Substitutions in a minibinder against an RTX toxin-activating lysine-acyltransferase

The target was the RTX toxin-activating lysine-acyltransferase of Candidatus Rhodobacter lobularis.

Target sequence: MSFLYLRSGRHQNEPLKQIRRLIQPPVDLGFYKILELDGVPRAAVLWAFLNPETEHDLVHHGRILPKSWLSGDRMWIVEIIAPYNQQLGATAMNWLRRAVPEDVKRVRYMRTTPGRQNRIVEVSRGPGAIRGAKVISPADL

Starting binder: RYRIRNLRLLAAEIADADDDDDDFYLLEGEVDEGPVRYVIDPRGGNIFLTPSERRALLAAARRLVATGENVDVVVD

Co-folded model of the target and the binder:
């Protein structure tokens, strides 16, 4: 899986043009949020709703085919891009919380760290005030 | 408003000392309905937490790392 985070300190308009090309399928679906400051994009969040086959491909091959960003009902946060401030990613996730459909009970995303095994974080909502979180190995999917 | 009792750190997924800090905290506590788990992650976290919950749990996670002592948390 190939999640790319833009590094701070070198980010003019060129990296944002590259992001636009990579993210066109979710943009066409409206499965994105861009945080701007003074008219400048500073962070972005992309998500998808996957079937099991596409989820497997994302986890093991790091890709989602352009036509598969809406292939099922498994919600994934596919990419968080915050080149200047990592806390802007948390702000974007808080905005996404309000956009999550009421019938979506769980959301997954992947943590990628060079030199370490990828890990999947799953967060869920339950009845009442009870919520859950767990960490899943990609090998178990 | 509710209370989370005996909140503890299950794991801090701390990178090796040479790496950038890409950690998140996995916490476990108890509410009246039973055990609950939270992830506190600078890049995302548990998407179903409210801003108030996130603030309280992040503060608690930092205290747990610093002291090692389990805490009770009140969420407004």

All structures and effects described here were computed, with outcomes taken from interface scores, and none was measured by experiment.

Trial 1. Threonine in place of Arg37 and tyrosine in place of Thr50 underperformed in silico against the starting design, which remained the parent. Arg37, on the binder's fourth strand, had only grazed target Arg131, Gly132 and Ala133, and Thr50, in a loop, had grazed target Arg97. The variant could not be placed confidently on the target, and such light contacts did not explain why.

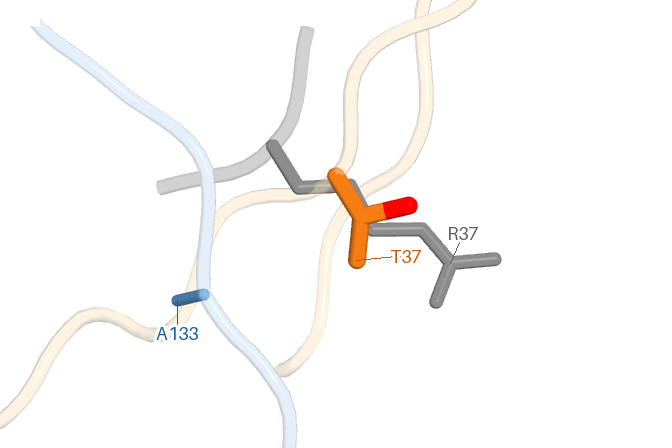
Threonine in place of Arg37 near target Ala133, with the old side chain gray, the new one orange and target residues blue. In every panel, a dashed line is a polar contact in that particular model; a bond that most other predictions lack is treated as absent in the text.

Trial 2. Glutamate in place of both Asp23 and Phe48 was predicted to weaken binding. Both positions lay in loops. Asp23 had hardly met target Arg111, whereas Phe48 had packed against target Val100, Val123, Ser124 and Arg125 and formed a backbone hydrogen bond to Arg131. No reliable complex emerged. Trading that ring for a charge was the likelier cause, though the pairing left this unproven.

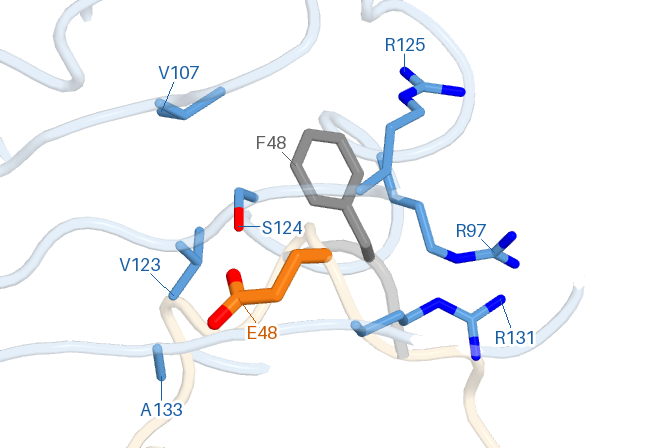
Glutamate in place of Phe48, laid onto the parent's pose near target Val107, Val123 and Arg125.

Trial 3. Aspartate in place of Ile47 was predicted to be harmful. This loop isoleucine had rested on Met93, Leu96 and Arg97 of a target helix and on Val107 and Val123 of the target's strands. The variant's position was uncertain, plausibly because a short, charged side chain could not reproduce that largely hydrophobic fit.

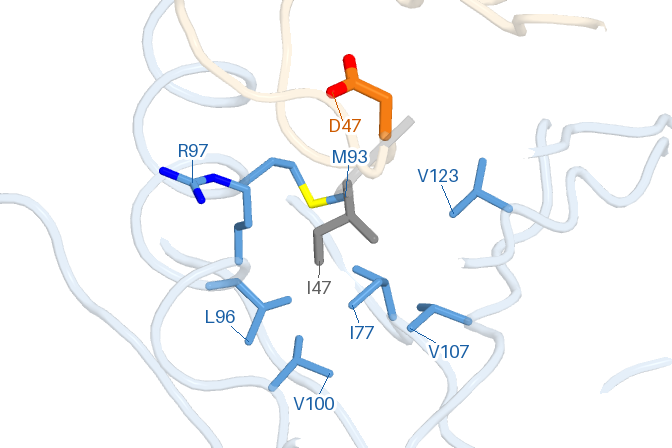
Aspartate in place of Ile47, laid onto the parent's pose near target Met93, Leu96 and Val107.

Trial 4. With glutamate in place of Leu49, the design was inferior by the score. The loop leucine had only brushed target Arg97 and Arg131. An acid might seem suited to such neighbors, yet no dependable binding mode was found, and the contacts offered no reason.

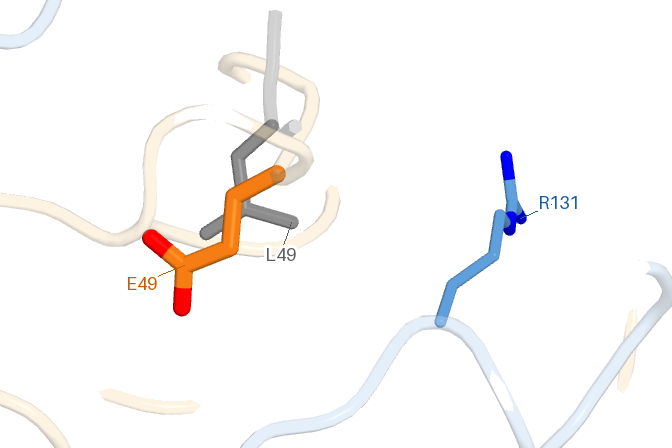
Glutamate in place of Leu49 near target Arg131.

Trial 5. Leucine in place of Arg37 underperformed in silico and left the docking uncertain. A single substitution here was therefore enough to unsettle the model, although the arginine's faint contact with the target strand around Ala133 did not account for it.

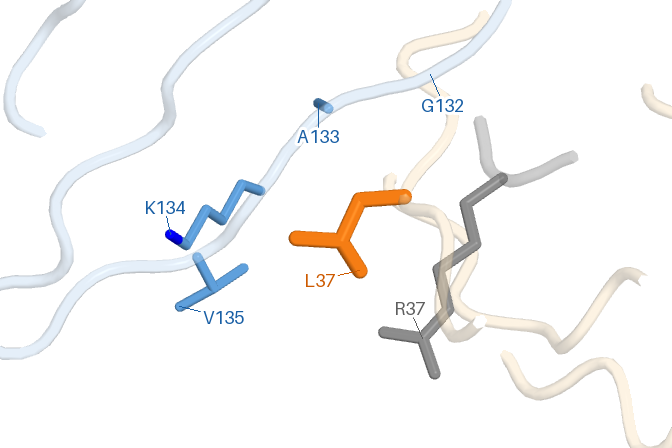
Leucine in place of Arg37 beside target Gly132, Ala133, Lys134 and Val135.

Trial 6. Binding was predicted to weaken with threonine in place of Val31 and asparagine in place of Phe48. Val31, on the third strand, had leaned on target Ile130, and Phe48 had covered the surface around target Val123. Both substitutions made a nonpolar contact residue more polar, so either could explain the lack of a trustworthy complex.

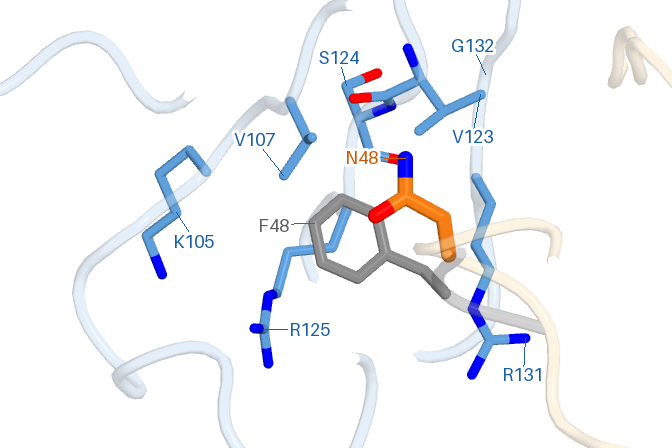
Asparagine in place of Phe48, laid onto the parent's pose near target Val107, Val123 and Arg125.

Trial 7. Lysine in place of Phe24 was inferior by the score. From the third strand, the ring had lain against target Arg111, Arg119, Val121 and Val135. The variant found no well-defined position. Losing the broad aromatic face probably mattered, and a positive charge beside the arginines may have added to the cost.

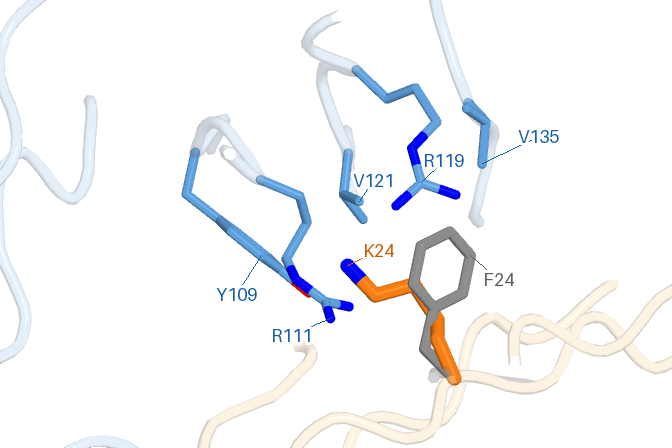
Lysine in place of Phe24, laid onto the parent's pose near target Arg111, Arg119, Val121 and Val135.

Trial 8. Asparagine in place of Phe24, with arginine in place of Glu53, was predicted to be harmful. The ring was again removed, while the charge reversal in the binder's helix took away the acid that had formed a salt bridge with target Arg131. The complex could not be modelled with confidence, and either change might have been responsible.

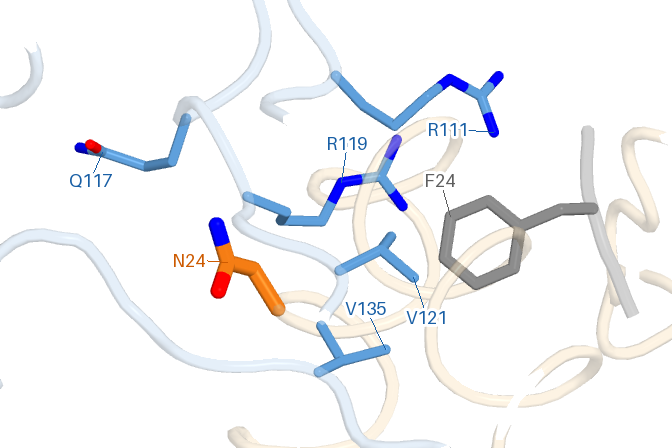
Asparagine in place of Phe24, laid onto the parent's pose near target Arg111, Arg119 and Val121.

Trial 9. Leucine in place of Ile47 was predicted to weaken binding, and its placement was unreliable. Leucine matches isoleucine in size and hydrophobicity but branches one carbon farther from the backbone. Taken with the aspartate result, this suggested that the site by target Met93, Leu96 and Val107 required a particular shape as well as nonpolar character.

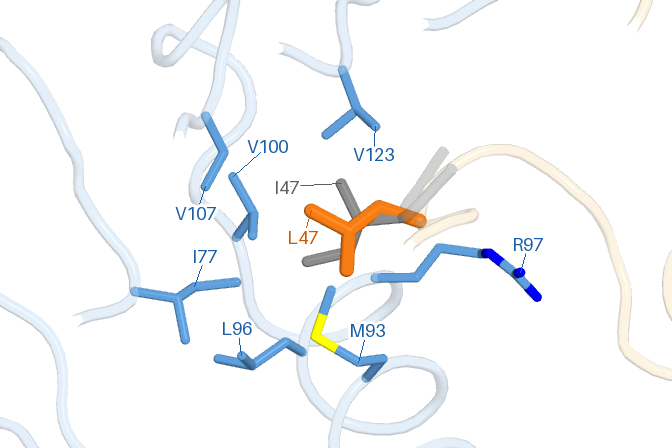
Leucine in place of Ile47 among target Met93, Leu96, Val107 and Val123.

Trial 10. Glutamine in place of Arg37 and aspartate in place of Glu53 were together predicted to be harmless, scoring about level with the parent. Gln37 formed a main-chain hydrogen bond with target Ala133, and Asp53 preserved the salt bridge to Arg131. Elsewhere, binder Tyr2 gained packing on target Ala129 and Ile130, while Phe24 lost it on Val121 and Val135. Gains and losses may have cancelled, and the pair was not kept.

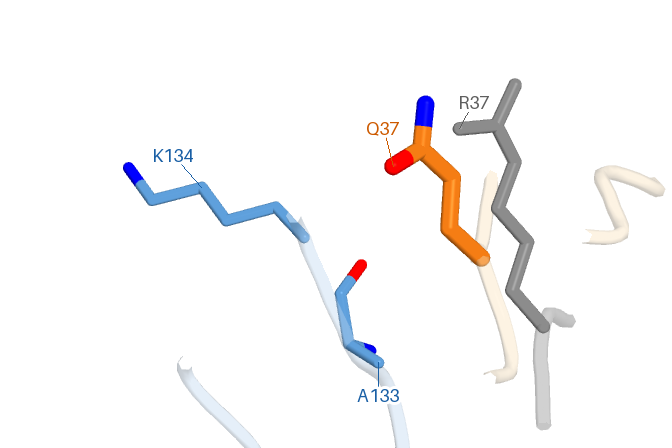
Glutamine in place of Arg37 beside target Ala133 and Lys134.

Trial 11. Tyrosine in place of Asp41 underperformed in silico. This fourth-strand aspartate had hydrogen-bonded to target Tyr109 and both packed and formed a salt bridge with Arg111. A bulky, neutral ring cannot supply that charge pairing, which may be why no convincing complex was obtained.

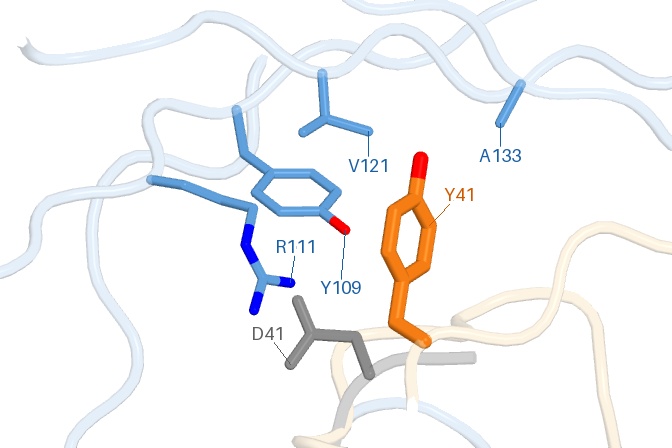
Tyrosine in place of Asp41 near target Tyr109 and Arg111.

Trial 12. Lysine in place of Arg37, combined with tyrosine in place of Asp41, was also inferior by the score, with no settled position on the target. The tyrosine alone had done the same, so the lysine offered no rescue, and its own effect could not be judged.

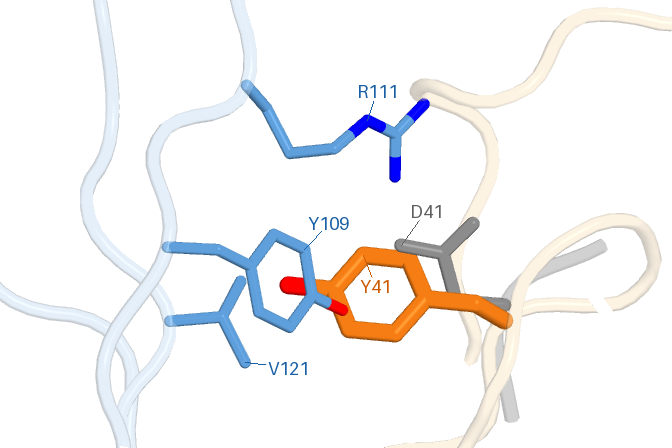
Tyrosine in place of Asp41, laid onto the parent's pose near target Tyr109, Arg111 and Val121.

Trial 13. Valine in place of Gly44 was predicted to strengthen binding greatly. The loop glycine had made no consistent contact, whereas valine packed against target Ile80, Met93 and Tyr109, apparently filling an unused hydrophobic site. Binder Glu13 also gained a salt bridge to target Arg111 and Asp21 reached Gln86, while Phe24 left Arg119 and Ile47 left Val123. This variant became the parent.

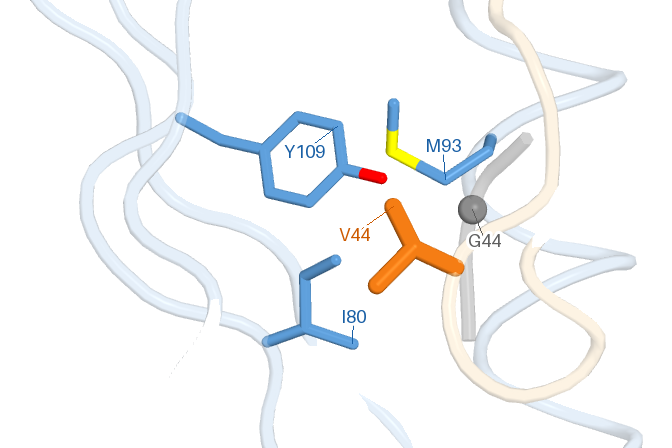
Valine in place of Gly44 against target Ile80, Met93 and Tyr109.

Trial 14. Methionine in place of Ala11 and serine in place of Thr50 outperformed the parent in silico by a wide margin. On the second strand, Met11 just reached target Val135, where alanine had made no lasting contact. Ser50 skimmed target Arg97 as threonine had. Binder Leu26 gained packing on target Ala133, and Val36 lost it on Arg131. These modest changes did not explain so large a gain, and neither substitution could be credited alone. Both were carried forward.

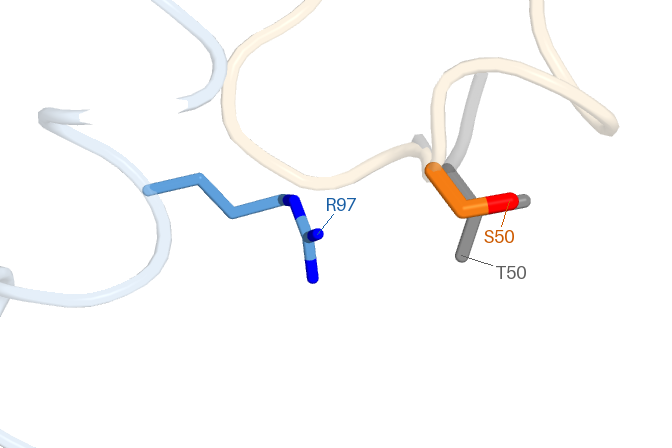
Serine in place of Thr50 near target Arg97.

Trial 15. Aspartate in place of Glu13 and lysine in place of Arg37 were predicted to be very harmful. Glu13, on the second strand, had formed salt bridges with target Arg111, Arg116 and Arg119, and the shorter aspartate no longer reached Arg111. In this parent, Arg37 had a main-chain hydrogen bond with target Arg131 and packed on Gly132 and Ala133, all of which Lys37 merely grazed. Although both charges were conserved, contacts were lost at both positions, and either loss could have mattered. The parent was retained.

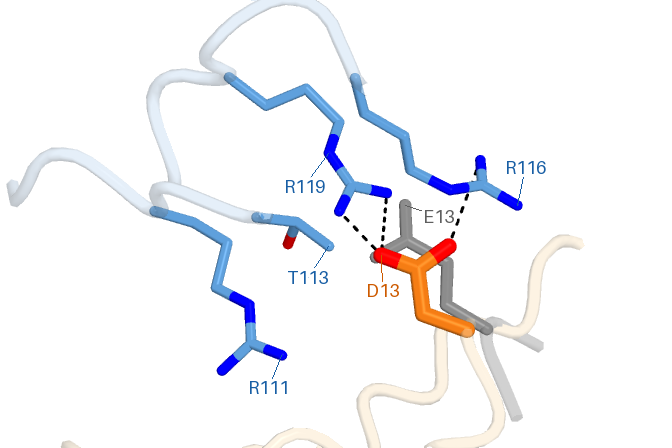
Aspartate in place of Glu13 near target Arg111, Arg116 and Arg119.

Trial 16. Alanine in place of Val39 was superior by the score. The fourth-strand valine had packed on target Val121 and Ala133, which alanine touched only lightly. However, binder Asp22 gained a salt bridge to target Arg111 and a hydrogen bond to Thr113, while Ile47 lost contact with Val100. The smaller side chain may have let the binder settle more favorably. This design became the parent.

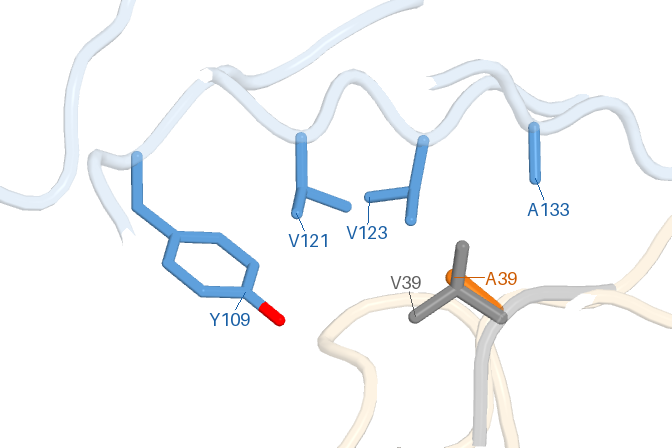
Alanine in place of Val39 near target Val121, Val123 and Ala133.

Trial 17. Tryptophan in place of Tyr38 was predicted to weaken binding sharply and was discarded. Both rings packed on target Arg131 from the fourth strand. With tryptophan, binder Asp22 lost its salt bridge to Arg111 and its hydrogen bond to Thr113, although Asp23 and Arg43 gained hydrogen bonds to target Arg111 and Thr112, respectively. The larger ring may have shifted the interface, but the contacts did not fully explain the drop.

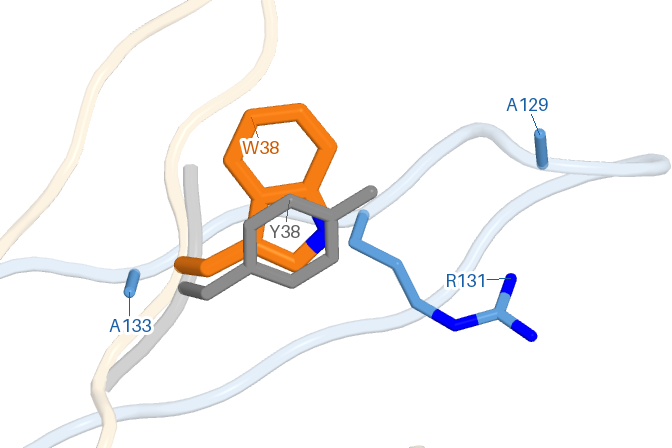
Tryptophan in place of Tyr38 near target Ala129, Arg131 and Ala133.

Trial 18. Glutamate in place of Asp23 left the score essentially unchanged and was not adopted. Either acid made only marginal contact with target Arg111. Binder Arg43 gained a main-chain hydrogen bond with target Ala90, while Asp22 lost its backbone bond to Arg111. This tolerance, though seen in a later parent, pointed toward Phe48 as the sensitive position in trial 2.

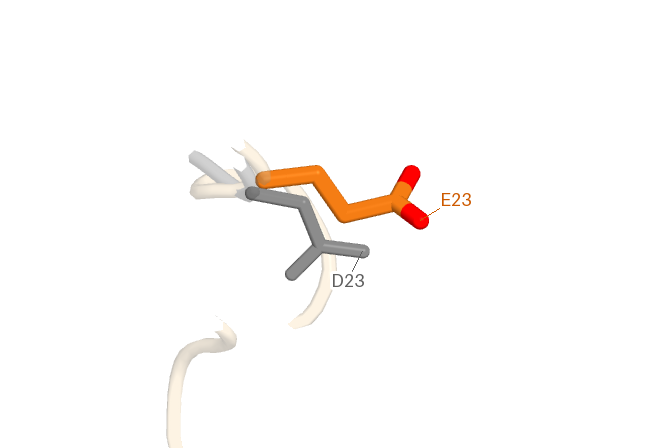
Glutamate in place of Asp23, with no target residue close enough to be drawn.

Trial 19. Glutamate in place of Asp21 was predicted to be harmless but no real help, so the parent stood. The loop aspartate had packed on target Gln86, whereas glutamate only brushed Gln86 and Gln87. Binder Asp22 lost the same side-chain bonds as in trial 17, while Ile47 regained target Val100 and Leu49 formed a backbone hydrogen bond to Arg97, perhaps in compensation.

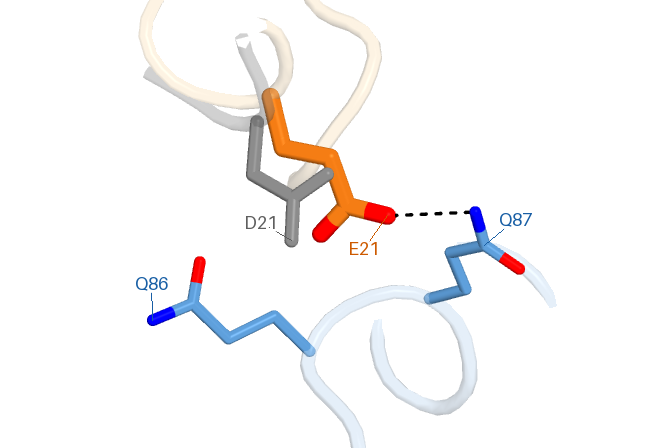
Glutamate in place of Asp21 near target Gln86 and Gln87.

The best design overall came from trial 16 and carried Met11, Ala39, Val44 and Ser50. It was far superior to the starting design by the score, and its interface was predicted with confidence.

Final binder: RYRIRNLRLLMAEIADADDDDDDFYLLEGEVDEGPVRYAIDPRVGNIFLSPSERRALLAAARRLVATGENVDVVVD

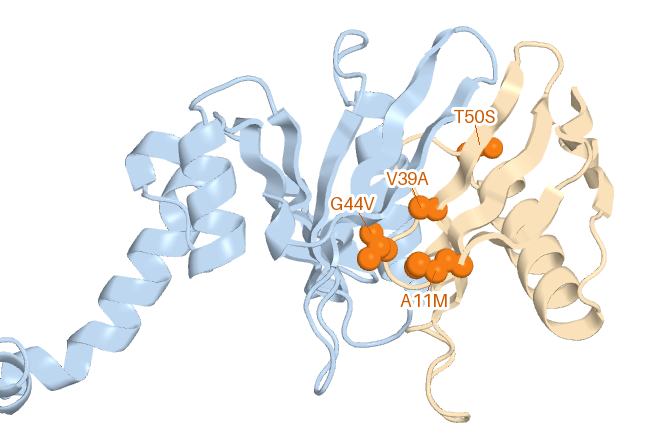
The whole final complex, with the target pale blue, the binder pale orange and the side chains that differ from the start as orange spheres.

The predictions favored a binder with closely fitted hydrophobic side chains: valine at 44 against target Ile80 and Tyr109, isoleucine at 47 against Met93, Leu96 and Val107, and phenylalanine at 48 over Val123 and at 24 over Arg111, Val121 and Val135. They also favored acids facing the target's arginines, with Glu13 reaching Arg111, Arg116 and Arg119, Asp22 pairing with Arg111, and Asp41 engaging Arg111 and Tyr109. Along the target strand from Arg131 to Ala133, the preferred binder residues were Arg37, Tyr38 and a small Ala39. Met11 and Ser50 were supported only as a pair, and positions 21 and 23 accepted either acid.

The computed results argued against polar or charged replacements at binder positions 24, 47 and 48, bulky rings in place of Asp41 or Tyr38, leucine at 37 and glutamate at 49. Even close chemical relatives could fare poorly, as leucine did at 47, so this target appeared to select for side-chain shape as well as charge and hydrophobicity.